Scientist: The binder covers a surface of helices and loops, mixing exposed leucines with charged side chains, on a VapC family toxin from an Actinomycetota type II toxin-antitoxin system.

The target: MRLLVDTQVLIWEVLDPARLSPAASAAIDREIEDQEPLGVSAFSLVEIAYAVEKASNPMTSLDRDRILLLLRDAEAPFEVLPVDMAVAAQVGRVPRSANADPGDRIIVATVEVHGLGLISADRKIPGMTKQEVIW

The starting 83-residue minibinder: MDEERKAAVKLKKKRADIVKEIREKSGDPEEAEKFIFQFDKYYRRAMKKIAKKFDDGDGSEESLRKEVERFDKFSERLLKLLQ

Computed backbone of the complex, before any changes:
């Protein structure tokens, strides 16, 4: 495992891959072809559950179920990483940017604990970590 | 025909069958092509896994047949999400 995808990149990869940048798409394709699992934080599953519950969000329960099927399937290229003690402890060492979402700090803490690069379109994240951020 | 080539032919045929079903079952051609695009990533991954097993000396008939079966079952699970 070399890269983690954040929640939005996971959603785009599964549901609308044309929304990915050329660099993000190429990085994902390389990991899949190299048989390297793409990391996904368990917190992303929580964020997807909330997104389906929001009336203003176009994500449906069918969209969620498609993502969950792929995250559970041994033949799919994803591996879910827990928000365990090591990740939770690392969150406090992640800098808070202005308007930082608590989810962003969890994702950053996860890539730092596991020594991963991150695929994310969020412009605030590169300032929060020394890990490579691809977009 | 060697075992790697046999497995590759079976994967290619399964891909063709699934793509046909995606297009037939989808009421929206744009959504069908998005689903096919994602499916083709998994098809390419399966093809590389077969080639890697052969190159590593793990390409027995049974080993490659199991990989084809795993891909076939995975493909059918994905297709059910179009309903």
């Amino acid at each position: 495992m070399r890269l983690l995808v954040d929640t939005q990149v996971l959603i785009w990869e599964v549901l609308d891959p044309a929304r990915l940048s050329p660099a993000a798409s190429a990085a994902i394709d390389r990991e899949i072809e190299d048989q390297e699992p793409l990391g996904v934080s368990a917190f992303s599953l929580v964020e997807i559950a909330y997104a389906v519950e929001k009336a203003s969000n176009p994500m449906t329960s069918l969209d969620r179920d498609r993502i969950l099927l792929l995250l559970r399937d041994a033949e799919a290229p994803f591996e879910v990483l827990p928000v365990d003690m090591a990740v939770a402890a690392q969150v406090g060492r992640v800098p808070r940017s202005a308007n930082a979402d608590p989810g962003d700090r969890i994702i950053v803490a996860t890539v730092e604990v596991h020594g991963l690069g991150l695929i994310s379109a969020d412009r605030k994240i590169p300032g929060m970590t020394k890990q490579e951020v691809i977009w | 025909m060697d075992e790697e080539r046999k497995a590759a032919v079976k994967l290619k045929k399964k891909r063709a069958d699934i793509v046909k079903e995606i297009r037939e079952k989808s009421g929206d051609p744009e959504e069908a092509e998005k689903f096919i695009f994602q499916f083709d990533k998994y098809y390419r991954r399966a093809m590389k896994k077969i080639a890697k097993k052969f190159d590593d000396g793990d390409g027995s008939e049974e080993s490659l047949r199991k990989e084809v079966e795993r891909f076939d079952k995975f493909s059918e699970r994905l297709l059910k999400l179009l309903q």

Colleague: Every structure and binding outcome here is computed, not measured. Each round starts from the best design so far.

Scientist: The first is E67P/F74L/R77L, in binder helix 3. E67 sits near target E75, F74 touches target L70, D73, E75 and A76, and R77 pairs with target D73. What happens?

Colleague: Predicted affinity is far lower, and the binder has no reliable placement. Proline may disrupt the helix, but the swaps aren't separated.

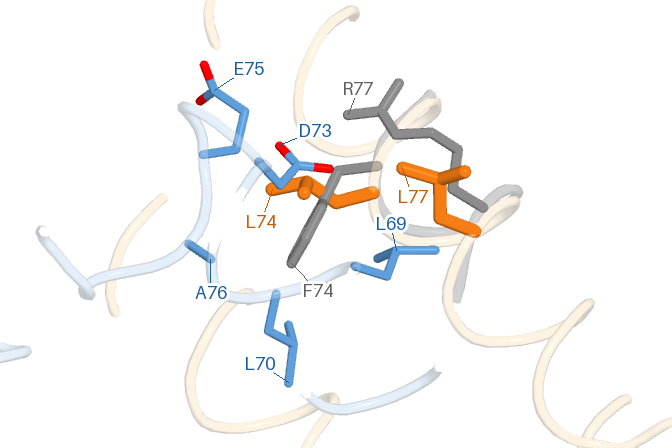
F74L/R77L is overlaid on the earlier pose, with old side chains gray, new ones orange, and target residues, including L70 and D73, blue. These views use one predicted model apiece and draw its polar contacts as dashes; only those that persist from model to model count as bonds in the text.

Scientist: And R45Y/K48L/F54V, in helix 2? R45 contacts target I32, Q35, E75 and P77, K48 pairs with target E33, and F54 has no lasting contact.

Colleague: Predicted affinity is higher, so these carry forward. Y45 lies against target I32, Q35, E75, A76 and P77, while L48 touches target E33 and Q35. V54 stays clear. The broad ring may suit this patch, though credit is shared.

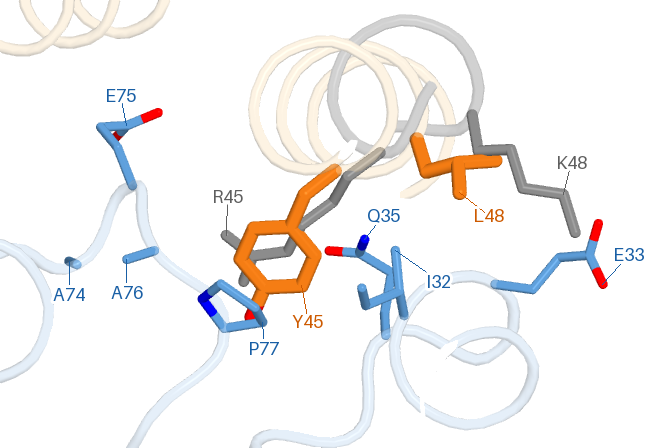
R45Y/K48L is shown with target I32, E33, Q35 and P77.

Scientist: F37E/F74Y? F37 rests on target P17, and F74 on target L69, L70, D73, E75 and A76.

Colleague: That lowers predicted affinity. E37 loses the proline, and Y74 keeps only the leucines. Added polarity probably suits these packing sites poorly.

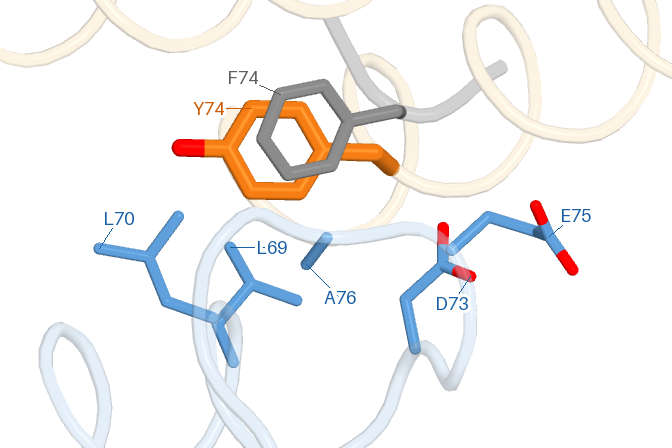
F74Y is shown with target L69, L70, D73, E75 and A76.

Scientist: What about Y45V, replacing the ring between target I32 and P77?

Colleague: Predicted affinity falls sharply, leaving the pose uncertain. Valine is probably too short to span that patch.

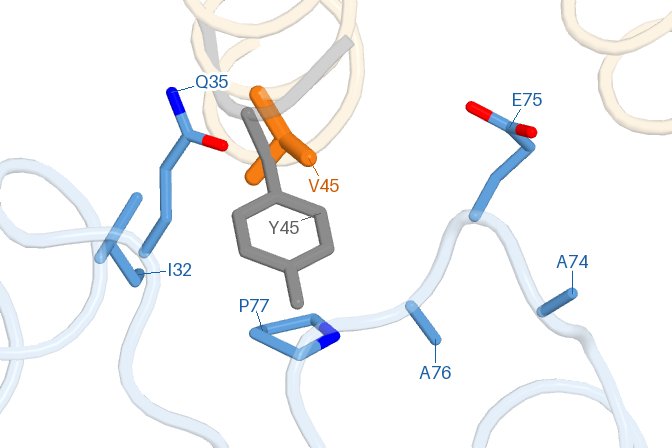
Y45V appears beside target I32, Q35 and P77.

Scientist: A46I changes a helix 2 alanine that just grazes target E75. Does it matter?

Colleague: Predicted affinity rises, and the swap stays. I46 has no stable target contact, but binder F35 now meets target L62, and binder K34 and Q38 hydrogen-bond to target R66. Q38 lets go of target E13. The extra bulk may adjust how the helix sits.

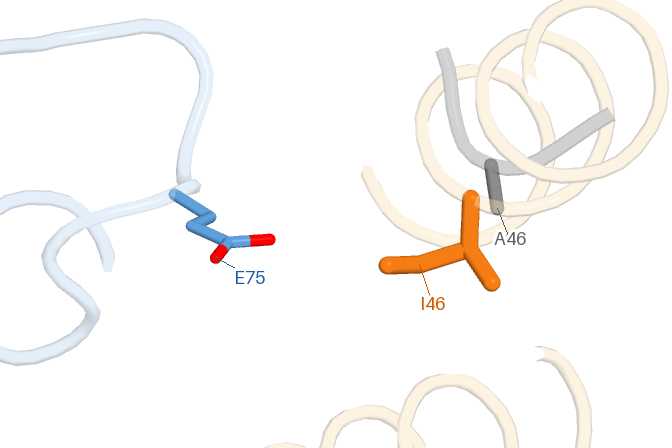
A46I is shown with target E75.

Scientist: Next is F74M/L78F/L81I. All three touch target L69, with F74 also on target L70, and L81 on target D65 and R66.

Colleague: Predicted affinity is much lower, with no dependable pose. Keeping these residues hydrophobic seems insufficient when their shapes change.

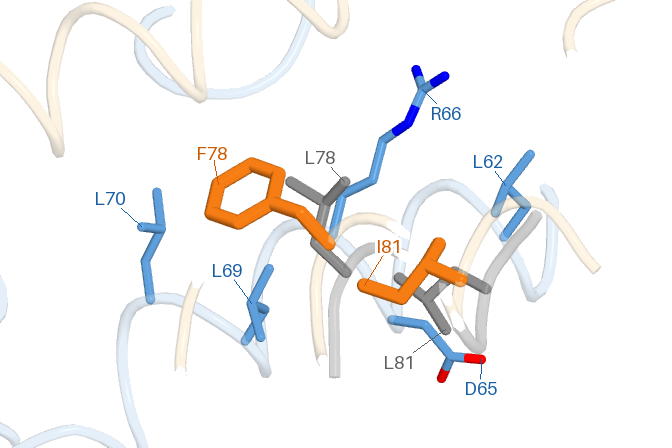
L78F/L81I appears with target D65, R66, L69 and L70.

Scientist: Y45H? The tyrosine now touches target Q35, E75, A76 and P77, and hydrogen-bonds to the backbone there.

Colleague: It gives far lower predicted affinity. Histidine keeps one backbone bond and still touches target A76 and P77, but loses Q35. Like valine, it may cover too little surface.

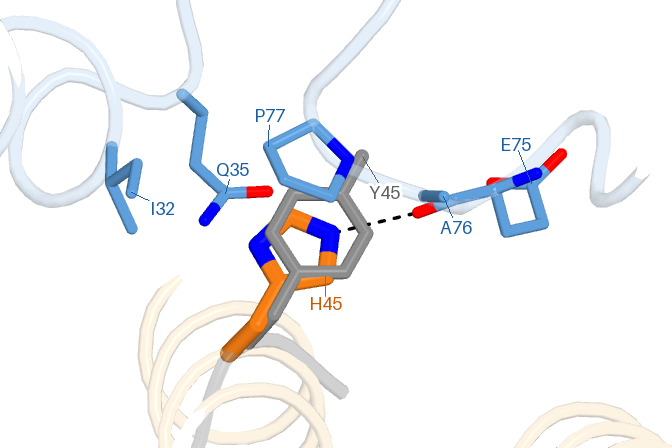
Y45H is shown with target Q35, E75, A76 and P77.

Scientist: How about F37Y/R44L/L81A? F37 meets target P17, R44 has no regular partner, and L81 lies against target D65, R66 and L69.

Colleague: Predicted affinity drops steeply, and no clear pose emerges. Alanine's short reach could leave a gap, although the other swaps may contribute.

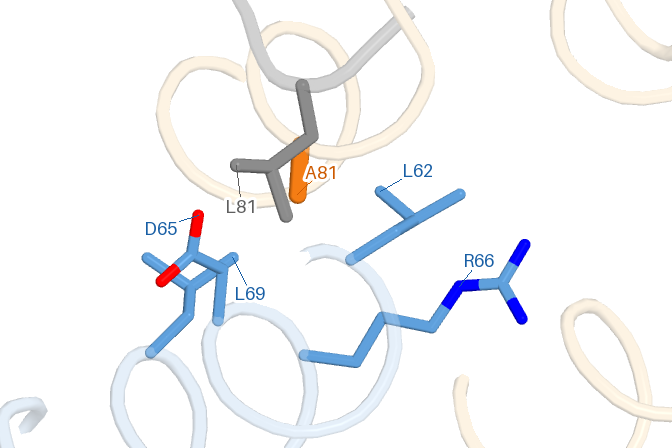
L81A appears with target L62, D65, R66 and L69.

Scientist: R70Y/L78F? In helix 3, R70 forms salt bridges with target D73 and E75, and L78 touches target L69.

Colleague: Predicted affinity is far lower. Both rings touch the same partners, but the salt bridges disappear, as does binder F35's contact with target L62. Lost charge pairing or crowding could be responsible.

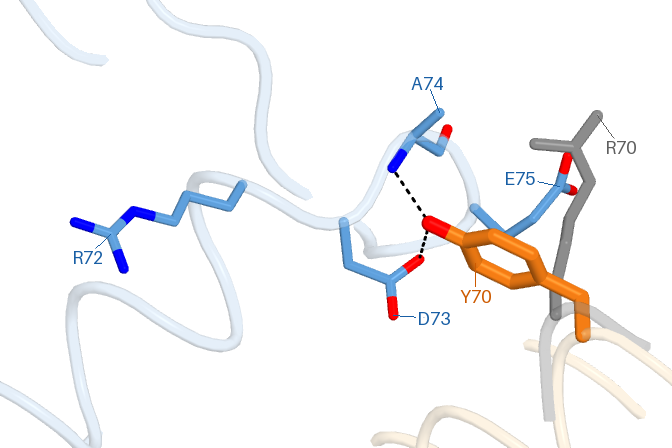
R70Y is shown with target R72, D73, A74 and E75.

Scientist: F35E replaces the helix 2 ring lying on target L62 and R66. What follows?

Colleague: A large fall in predicted affinity. E35 forms a salt bridge with target R66, but the packing goes, along with hydrogen bonds from binder K34 and Q38 to that arginine. One charge pair apparently cannot replace them.

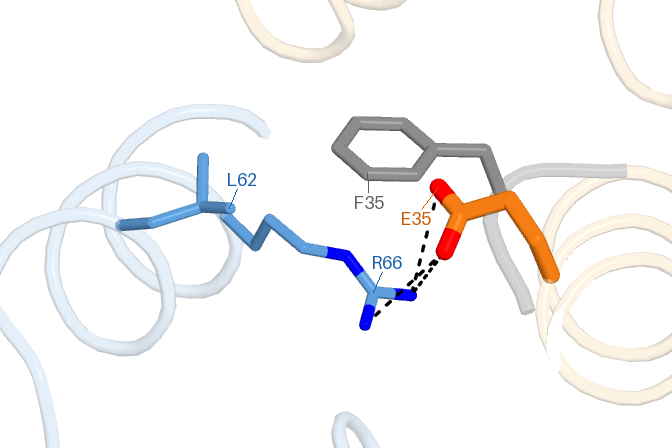
F35E appears beside target L62 and R66.

Scientist: And E31L/E67L? E31, in helix 2, has no consistent contact, and E67 sits near target E75.

Colleague: Predicted affinity is far higher, making this the best design so far. L67 rests against target E75, and L31 brushes target L62. Binder Q38 and Y42 also gain packing. Removing repulsion between two acids plausibly helps, but neither swap is isolated.

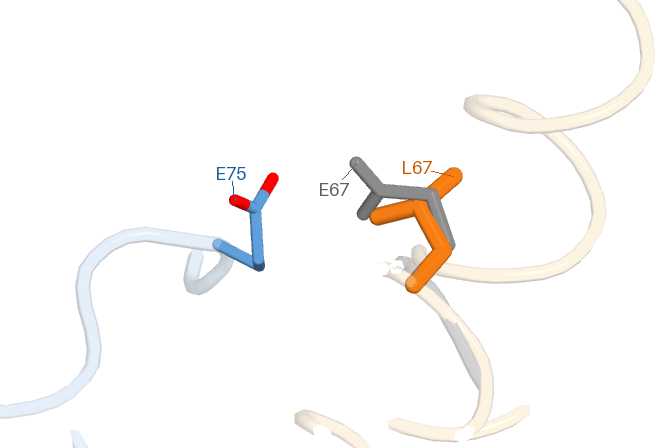
E67L is shown with target E75.

Scientist: K53A/R77G? K53, in helix 2, has no stable target partner, while R77 now lies on target L69.

Colleague: Predicted affinity is lower. G77 hardly reaches that leucine, and binder Y42 and Y45 lose some packing. Glycine may also loosen the helix, though K53A could contribute.

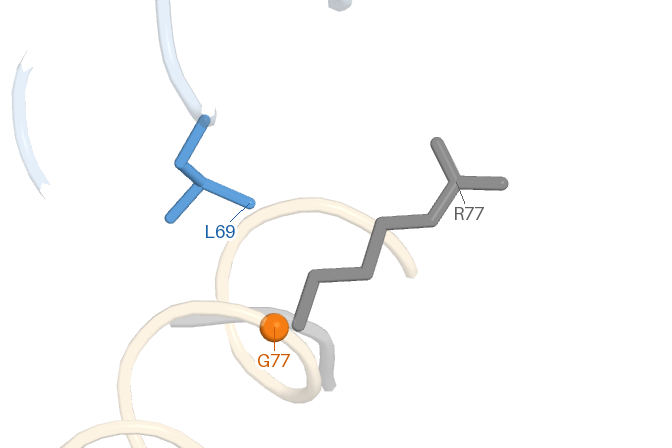
R77G appears with target L69.

Scientist: K12I/F35I/S63A changes each helix. Only F35 has persistent contacts, with target L62 and R66. How does it fare?

Colleague: Predicted affinity is much lower, and the placement is unresolved. Losing the ring may matter, as might changes within the binder's fold.

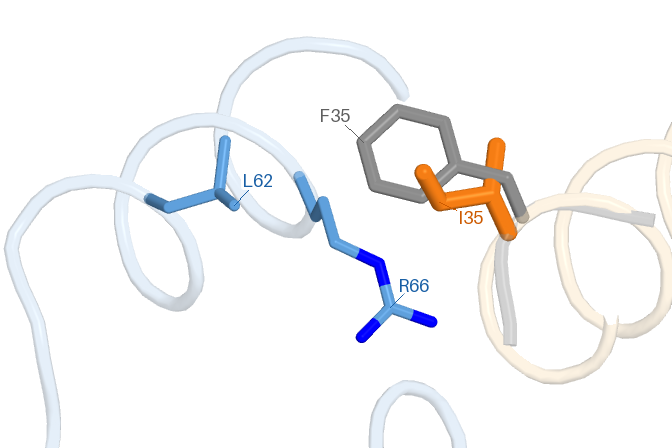
F35I is overlaid on the earlier pose beside target L62 and R66.

Scientist: What of F35I/F37L, replacing that ring and the one on target P17?

Colleague: Again, predicted affinity is far lower. I35 keeps target R66 but misses L62, and binder L37 loses the proline. Both replacements seem to lack phenylalanine's reach.

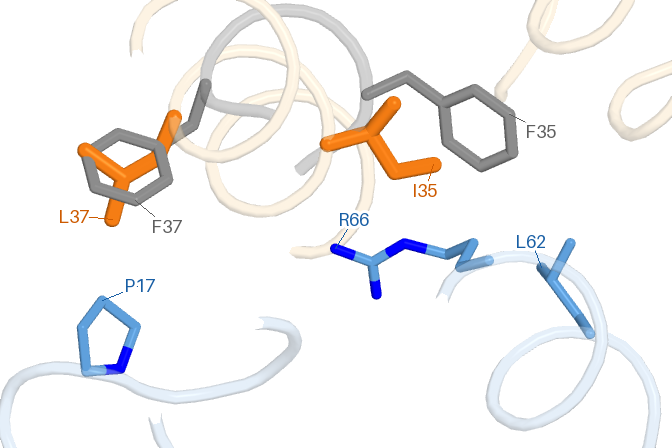
F35I/F37L is shown with target P17, L62 and R66.

Scientist: K34E/L78W? K34's backbone hydrogen-bonds to target R66, and L78 touches target L69.

Colleague: Predicted affinity falls a long way, without a trustworthy pose. Tryptophan may be too bulky, but the charge reversal confounds that reading.

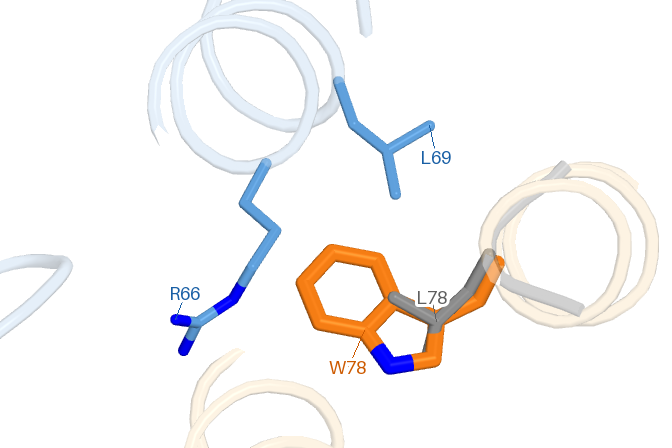
L78W is overlaid on the earlier pose beside target R66 and L69.

Scientist: P29E changes a proline early in helix 2, with no sustained target contact. Any effect?

Colleague: Predicted affinity is essentially unchanged, and the swap isn't kept. Glutamate finds no partner either, which probably explains it.

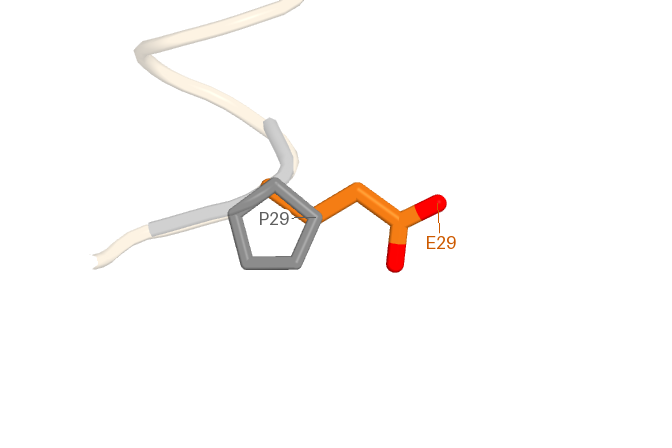
P29E is shown with no target residue near enough to draw.

Scientist: And F35I alone, at the contact with target L62 and R66?

Colleague: Predicted affinity is lower. I35 retains only the arginine, though binder L31 picks up target L62. The ring seems better at spanning both. The larger losses in the combined F35I rounds suggest that their other swaps add a cost.

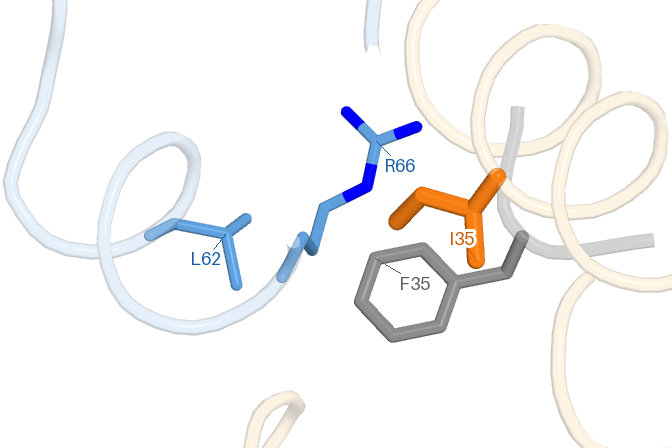
F35I appears with target L62 and R66.

Scientist: What about K53A alone, where the lysine has no lasting target contact?

Colleague: Predicted affinity is far lower. The binder shifts, A53 grazes target R66, and binder Y42, Y45 and K49 lose contacts with target A76 or Q35. The contacts don't explain why it shifts, or why the loss is milder alongside R77G.

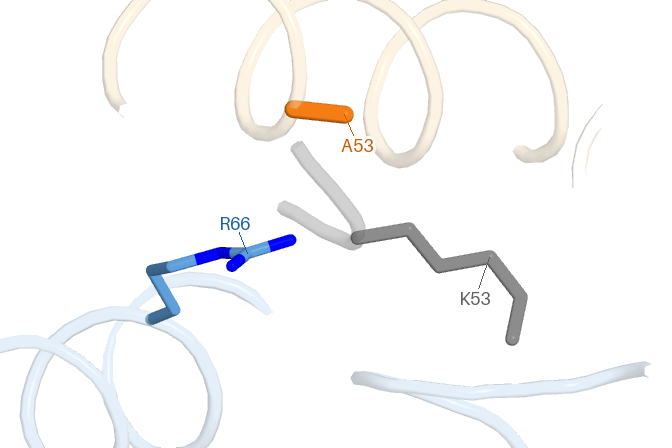
K53A is shown near target R66, with the old binder overlaid on the new pose.

Scientist: Which design comes out best overall?

Colleague: The one carrying E31L/R45Y/A46I/K48L/F54V/E67L, with far higher predicted affinity than the start and a confidently modelled interface.

Its sequence: MDEERKAAVKLKKKRADIVKEIREKSGDPELAEKFIFQFDKYYRYIMLKIAKKVDDGDGSEESLRKLVERFDKFSERLLKLLQ

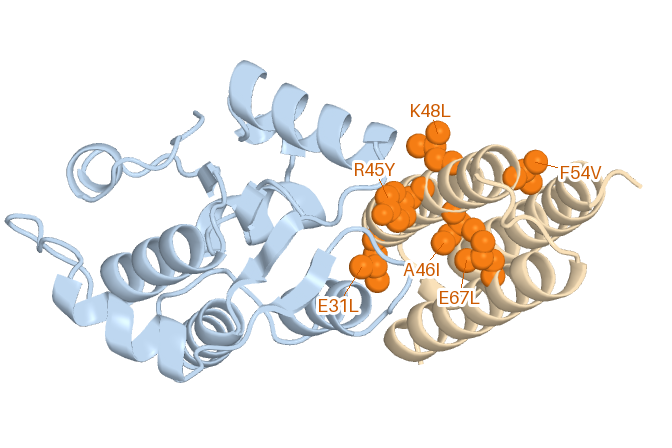
The final complex shows the target in pale blue and the binder in pale orange, with changed side chains as orange spheres.

Scientist: So what does this target want from a binder?

Colleague: The predictions favor broad rings along binder helix 2: F35 across target L62 and R66, F37 on target P17, and Y45 between target I32 and P77. Polar contacts accompany them, with binder Q38, K41, Y42 and K49 meeting target R66, E13, D73 and E75, respectively.

On helix 3, they favor F74, L78 and L81 against the target helix bearing L69, and leucine at 67 and arginine at 70 beside target E75, though that evidence comes from combined swaps. They also favor binder I46 and K53, despite their lack of direct contact.

They argue against smaller side chains at binder positions 35 and 45 and, more tentatively, against an acid at 67, rings at 78, and proline or glycine within helix 3.